Nanobody mutants against a MarR family transcriptional regulator

A glutamate juts from a helix of this target, a MarR family transcriptional regulator from Enterobacterales, placing a negative charge beside a hydrophobic patch. The binder is a nanobody, whose three variable loops are called CDR1, CDR2 and CDR3.

Target sequence: MIYCKRVYESVSPEDGYRVLVDRLWPRGIKKTDLQYREWNKEVAPSNELRKWFHQNTDQFSAFIERYYQELNNNPQSWVALIEKAQQGNLTLLYSAKDAEHNQAQVLKAFIEENIQSLDK

Starting nanobody: QVQLQESGGGLVQPGGSLRLSCAASGFIFSLYFMSWVRQAPGEGREWVSSITRRSNAAFYAKSVKGRFTIARDNVKNTLYLLMDSLKSDDTAVYYCAKVSEDGDDIVYSWGQGTQVTVSS

Co-folded model of the target and the binder:
Amino acid sequence: MIYCKRVYESVSPEDGYRVLVDRLWPRGIKKTDLQYREWNKEVAPSNELRKWFHQNTDQFSAFIERYYQELNNNPQSWVALIEKAQQGNLTLLYSAKDAEHNQAQVLKAFIEENIQSLDK
Amino acid sequence: QVQLQESGGGLVQPGGSLRLSCAASGFIFSLYFMSWVRQAPGEGREWVSSITRRSNAAFYAKSVKGRFTIARDNVKNTLYLLMDSLKSDDTAVYYCAKVSEDGDDIVYSWGQGTQVTVSS
Repeated sequence: MIYCKRVYESVSPEDGYRVLVDRLWPRGIKKTDLQYREWNKEVAPSNELRKWFHQNTDQFSAFIERYYQELNNNPQSWVALIEKAQQGNLTLLYSAKDAEHNQAQVLKAFIEENIQSLDK
Repeated sequence: QVQLQESGGGLVQPGGSLRLSCAASGFIFSLYFMSWVRQAPGEGREWVSSITRRSNAAFYAKSVKGRFTIARDNVKNTLYLLMDSLKSDDTAVYYCAKVSEDGDDIVYSWGQGTQVTVSS
């Protein structure tokens, strides 16, 4: 199963492999205090896309398409995450306040889609 | 080339339901992200919902979440929007949109739209 969880939420045994998918370190959390197995900055949206979306939050569909483009152009950043998701639970950690319109939700959808493509 | 034909709009009372359809041709439907957008009189186009190519995830504008459901049928090349609990603020022309890339640009292809009118 692939989950999305804010970095400020409690750790659960069901989280499995915990990956931080923010490009910048979350505010208010010391690196020694966050429980994570991986900080994958390369899978996060580019700085340009992140800044653009912060100024254009009503354009989530455009954000999704641009982020899919970045992911398709950088398979090195996420291919190993597919393997983790197939081996057990994978939790994508993020700091954004909007739990539904954020990069972790889009990345989850992207990984799930690519797993389904491999099964065909 | 790309043709998108929306249907299923009409006049409905507040709290009512409608099912919009969009017949797609001129491209390989299953390879594309599909969206619904709407335009109320005197306003710009507003994103409503998007669905992934394999229907593994769907995303909604906050104004419609919990009331609208996007779906697609990749065998029939048809996109759907199930609208429940309609409000007067939902009155708009609803467009089916194909989202694609041209270099760095996001390109939208639109149908002619279908009118939804929610009378108070």

All structures and binding changes here are a model's predictions for each variant, not measurements. Numbering is sequential along each chain, not by an antibody scheme, which makes that glutamate target Glu65. Every mutation is made in the nanobody, on the parent sequence, meaning the best design so far.

Ser35Lys/Phe59Leu/Tyr108Arg is predicted to impair binding. In the parent, Phe59 of CDR2 rests against target Phe60, Ile64 and Gln105, while Ser35 of CDR1 grazes target Ser61 and Tyr108 of CDR3 hydrogen-bonds to it. The mutant cannot be placed reliably, so the cause could be lost packing, two long cations crowding one serine, or both.

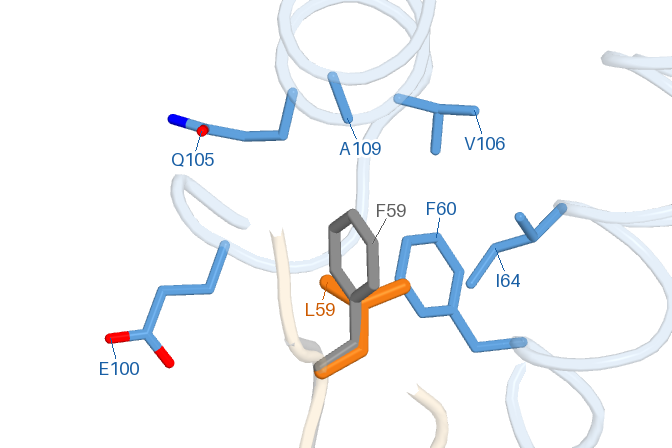
Phe59Leu is overlaid on the parent's pose near target Phe60, Ile64 and Gln105, with the old side chain gray, the new one orange and target residues blue. In every panel, a dashed line is a polar contact in that particular model; a bond that most other predictions lack is treated as absent in the text.

With Val99Arg, the modelled interaction stays about the same. This CDR3 position still lies against target Glu65 and now forms a salt bridge with it. Exposed charge pairs often barely repay the cost of shedding water, which may apply here.

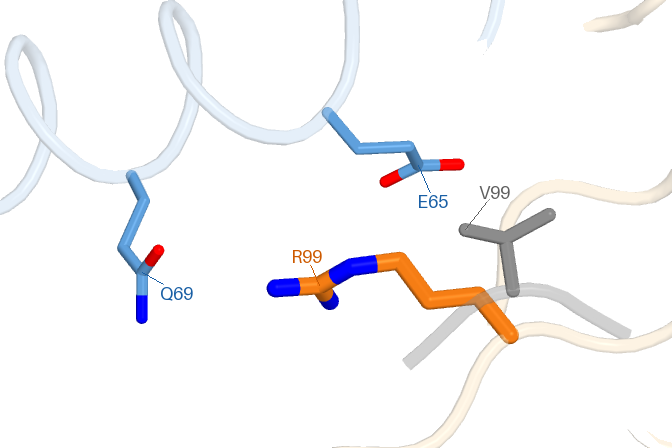
Val99Arg is shown with target Glu65 and Gln69.

Ile106Val leaves predicted binding essentially unchanged. The shorter CDR3 side chain keeps target Arg66 and exchanges Glu65 for Ala62, apparently an even trade.

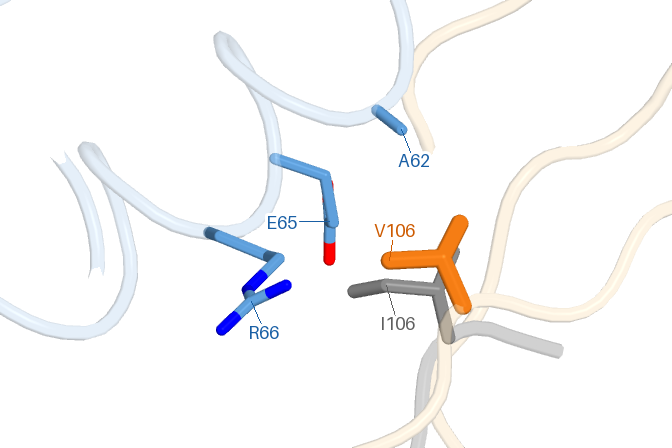
Ile106Val is shown with target Ala62, Glu65 and Arg66.

Glu101Ser makes the modelled interaction stronger. The CDR3 glutamate presses against target Glu65 and Gln69, bringing two negative charges together. Serine probably helps by removing that repulsion while hydrogen-bonding to Gln69. This mutant becomes the parent sequence.

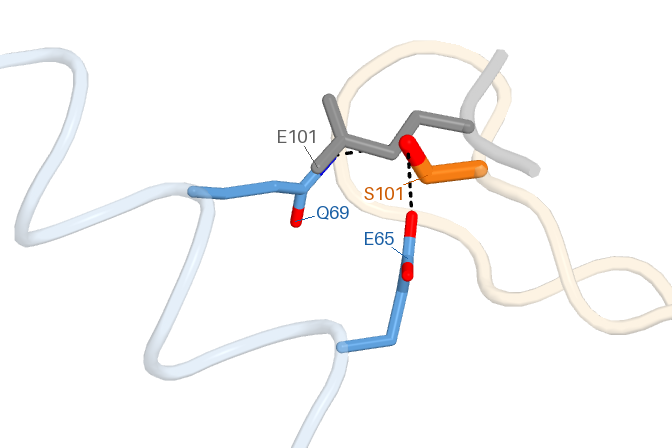
Glu101Ser is shown with target Glu65 and Gln69.

Phe59Ala is predicted to impair binding severely. Alanine removes the ring that covers target Phe60, Ile64 and Gln105, and no dependable complex emerges. The ring is likely a hydrophobic anchor that a methyl group cannot replace.

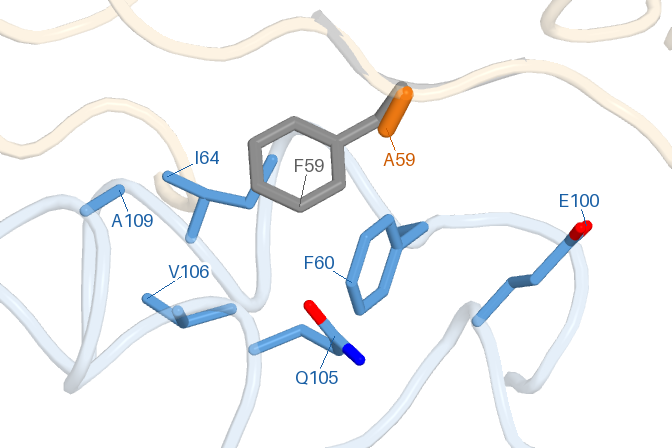
Phe59Ala is overlaid on the parent's pose near target Phe60, Ile64 and Gln105.

Arg54Lys/Ser100Asp/Ser101Tyr has little effect on the modelled interaction. In CDR2, lysine keeps arginine's hydrogen bond to target Ser117 and touches Glu113. In CDR3, position 100 loses its faint contact with target Glu65, and Tyr101 trades the hydrogen bond to target Gln69 for packing against Arg66 and Gln69. Gains and losses may cancel, and the parent stays.

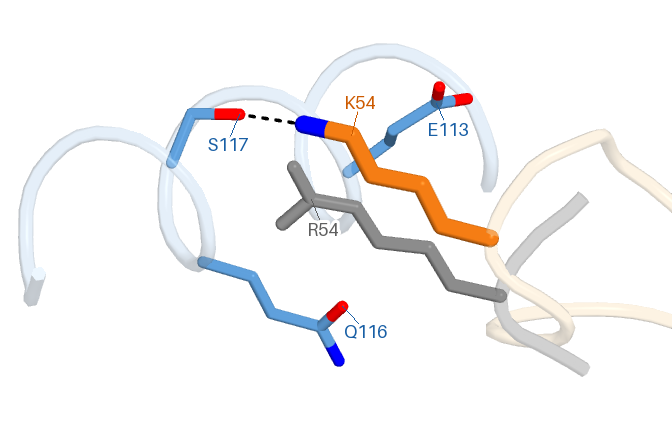
Arg54Lys is shown with target Glu113, Gln116 and Ser117.

With Phe59Leu/Val99Gly/Gly103Arg, the modelled interaction gets much weaker. The parent's Val99 and Gly103 only brush the target helix from CDR3, so losing the Phe59 ring is the natural suspect. However, the mutant has no trustworthy pose, and moving a glycine could also reshape the loop.

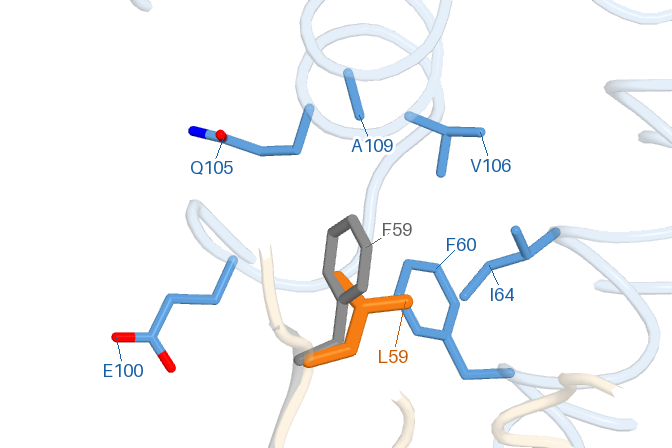
Phe59Leu is overlaid on the parent's pose near target Phe60, Ile64 and Val106.

Arg54Asp is predicted to impair binding greatly. The parent's arginine hydrogen-bonds to target Ser117, close to Glu113. The mutant's placement is uncertain, but an acid here would plausibly be repelled by that glutamate.

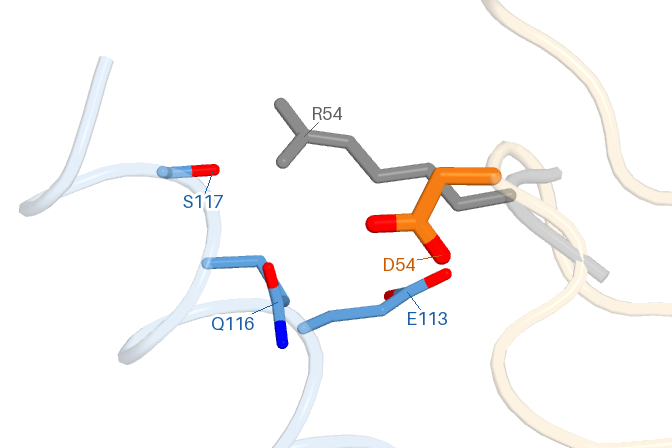
Arg54Asp is shown with target Glu113, Gln116 and Ser117.

Ile106Val, now made alongside Ser101, is predicted to improve binding. Both side chains touch target Ala62, Glu65 and Arg66, so their contacts do not explain the gain, although nanobody Val99 settles more closely against Glu65. Evidently a mutation's value can depend on its background. Val106 joins the parent sequence.

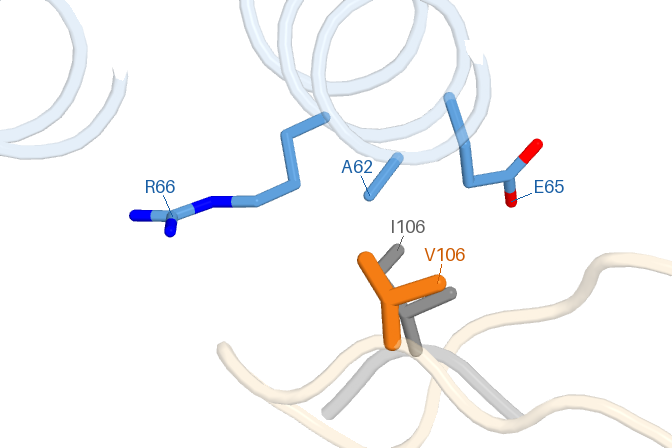
Ile106Val is shown beside target Ala62, Glu65 and Arg66.

Asn56Gly weakens the modelled interaction. The CDR2 asparagine hydrogen-bonds to the backbone of target Ala109 and leans on Glu113, which glycine hardly reaches. Target Glu113 gains a hydrogen bond from nanobody Thr52 but loses its salt bridge with nanobody Arg53, seemingly a poor exchange in this background.

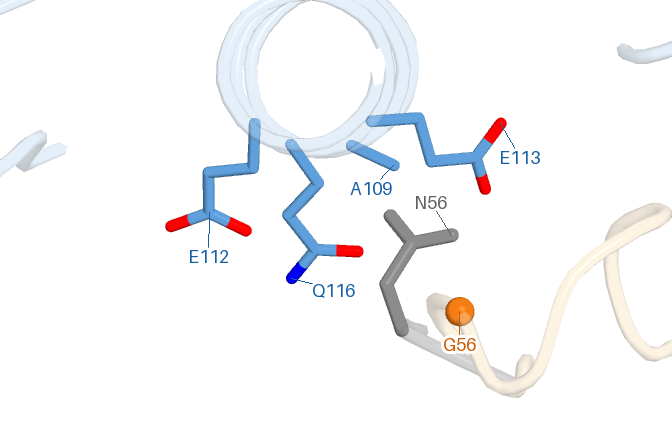
Asn56Gly is shown with target Ala109 and Glu113.

For Arg54Gly/Asn56Gly/Ser101Arg, the modelled interaction gets far weaker. The glycines give up most of their positions' contacts with target Ala109, Glu113 and Gln116, and the Arg53 salt bridge again disappears. Arg101 replaces serine's hydrogen bonds to target Glu65 and Gln69 with a salt bridge to Glu65. No single mutation can take the blame.

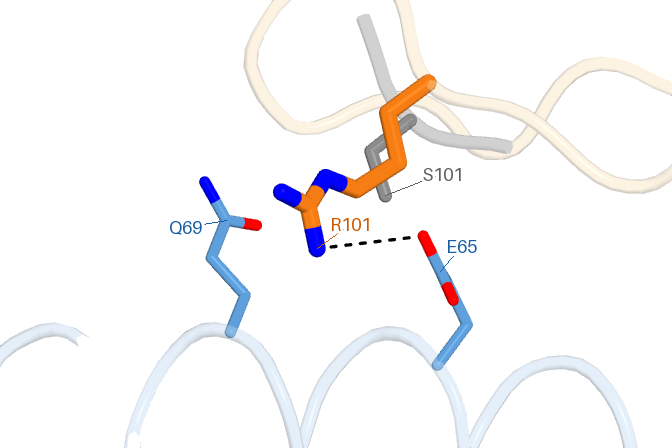
Ser101Arg is shown with target Glu65 and Gln69.

Ser101Leu is predicted to impair binding. Leucine lies across target Glu65, Arg66 and Gln69, but its side chain cannot hydrogen-bond. It probably covers these polar groups without offering them a partner.

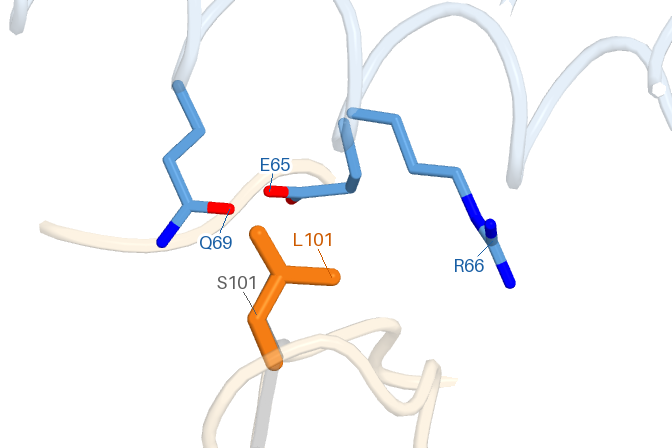
Ser101Leu is shown with target Glu65, Arg66 and Gln69.

Ser101Thr makes the modelled interaction much weaker. Threonine keeps the hydrogen bond to target Gln69 but loses the one to Glu65, and nanobody Val99 also loses its packing there. The added methyl group may misalign the hydroxyl, a reminder that conservative substitutions can be costly.

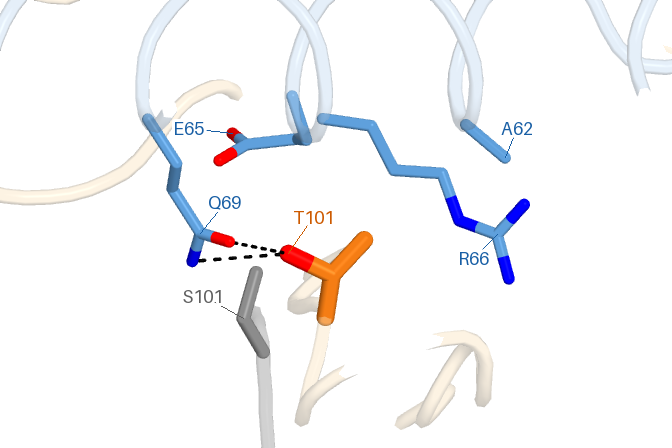
Ser101Thr is shown with target Glu65, Arg66 and Gln69.

Phe33Leu/Arg54Gly/Asn56Gly is predicted to improve binding greatly. In CDR1, Phe33 contacts target Ile64 and Tyr68, whereas leucine contacts Ile64 and Glu65. The glycines again shed contacts, while nanobody Thr52 meets target Tyr68 and hydrogen-bonds to Glu113. The smaller Leu33 and a more flexible CDR2 may together allow a closer fit. Yet Thr52 makes the same gains in Arg54Gly/Asn56Gly/Ser101Arg, so they alone are no explanation, and Phe33Leu is not tested by itself. All three mutations enter the parent sequence.

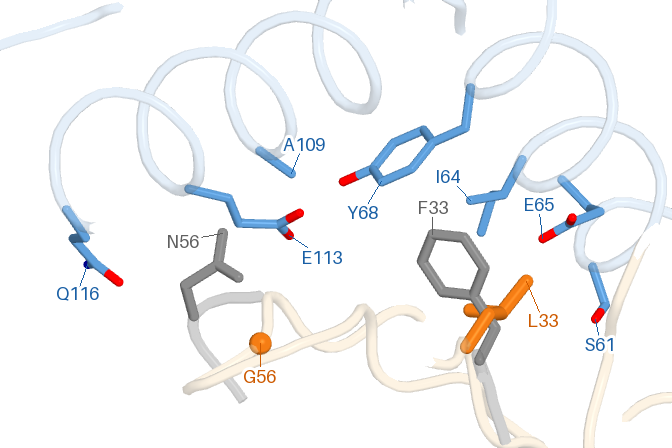
Phe33Leu and Asn56Gly are shown with target Ile64, Glu65, Tyr68, Ala109 and Glu113.

With Leu33Asn, the modelled interaction weakens sharply. Asparagine hydrogen-bonds to target Glu65 but leaves Ile64, and the hydrogen bonds from nanobody Ser50 and Thr52 to target Ser61 and Glu113 vanish. Since leucine and asparagine are similar in size, hydrophobic character seems to matter here.

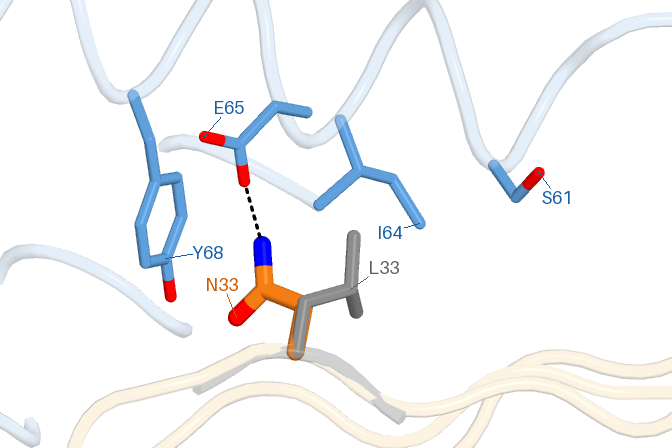
Leu33Asn is shown with target Ser61, Ile64 and Glu65.

Thr52Leu/Ser101Arg/Val106Ile is predicted to impair binding severely. It removes the hydroxyls that bond to target Glu113 and Glu65 and enlarges the side chain beside target Ala62. With no reliable structure for the mutant, these effects cannot be separated.

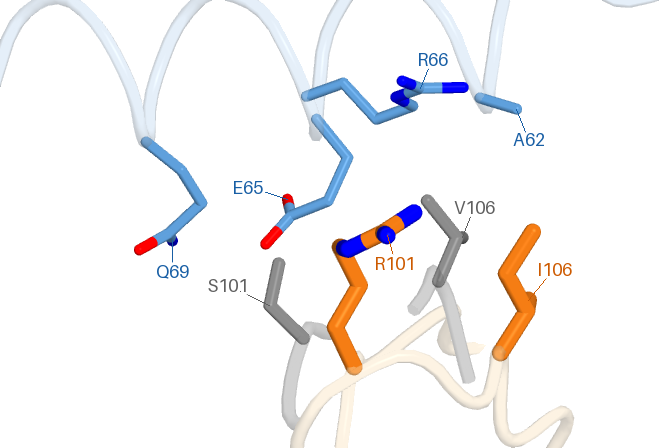
Ser101Arg and Val106Ile are overlaid on the parent's pose near target Ala62, Glu65, Arg66 and Gln69.

Thr52His leaves the modelled interaction far weaker. Threonine fits against target Tyr68 while bonding to Glu113. A histidine ring may be too bulky for that space, though the model offers no convincing pose to confirm it.

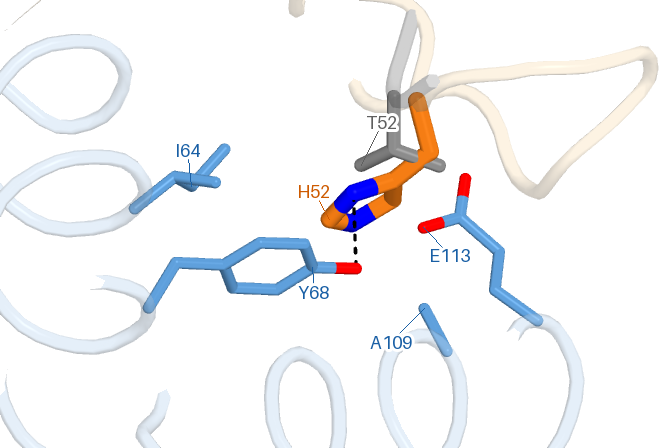
Thr52His is shown with target Tyr68 and Glu113.

Thr52Val/Ser100Asn/Ser101Gln is predicted to impair binding heavily. Valine keeps the packing on target Tyr68 but lacks a hydroxyl for Glu113. Asn100 makes no lasting contact, and Gln101 hydrogen-bonds to target Gln69 instead of Glu65. Nanobody Ser35 and Ser50 also release target Ser61, which bonds to nanobody Tyr108. The lost hydrogen bonds probably contribute, but their shares are unknown.

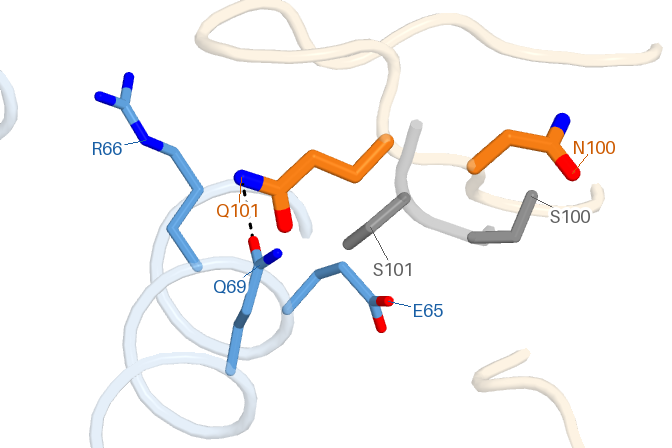
Ser101Gln and Ser100Asn are shown with target Glu65, Arg66 and Gln69.

The best design overall is Phe33Leu/Arg54Gly/Asn56Gly/Glu101Ser/Ile106Val, which has a confidently modelled interface and much stronger predicted binding than the start.

Final sequence: QVQLQESGGGLVQPGGSLRLSCAASGFIFSLYLMSWVRQAPGEGREWVSSITRGSGAAFYAKSVKGRFTIARDNVKNTLYLLMDSLKSDDTAVYYCAKVSSDGDDVVYSWGQGTQVTVSS

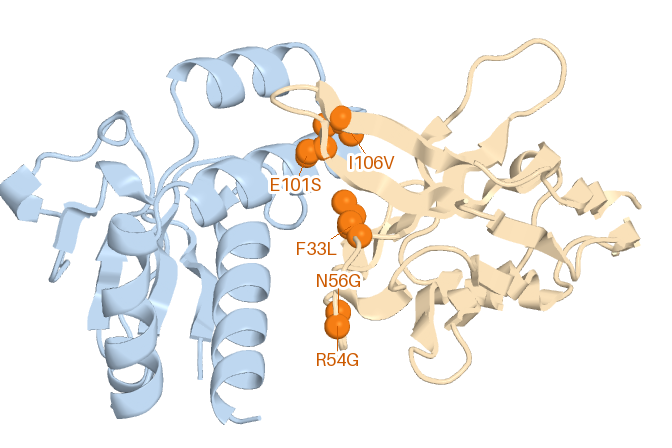
The final complex is shown with the target pale blue, the nanobody pale orange and the side chains that differ from the start as orange spheres.

Against this target, the predictions favor a hydrophobic center bordered by small hydrogen-bonding side chains. The center calls for aromatic Phe59 on target Phe60, Ile64, Gln105 and Val106, a nonpolar residue such as Leu33 on target Ile64, and a compact valine at nanobody position 106 beside target Ala62. At the border, the hydroxyls of Thr52 and Ser101 serve target Glu113 and Glu65, and those of Ser35 and Ser50 serve target Ser61. The framework adds contacts untested by mutation: Trp47 rests on target Phe60 and His101, and Lys62 and Lys65 pair with target Asp98 and Glu100.

In the nanobody, the predictions argue against removing the ring at 59, placing a polar residue at 33, enlarging 52, or putting an acid at 54 or 101, near the target's glutamates. Leucine and threonine are both poor substitutes for Ser101, and the glycines at 54 and 56 are favored only in combination with Leu33.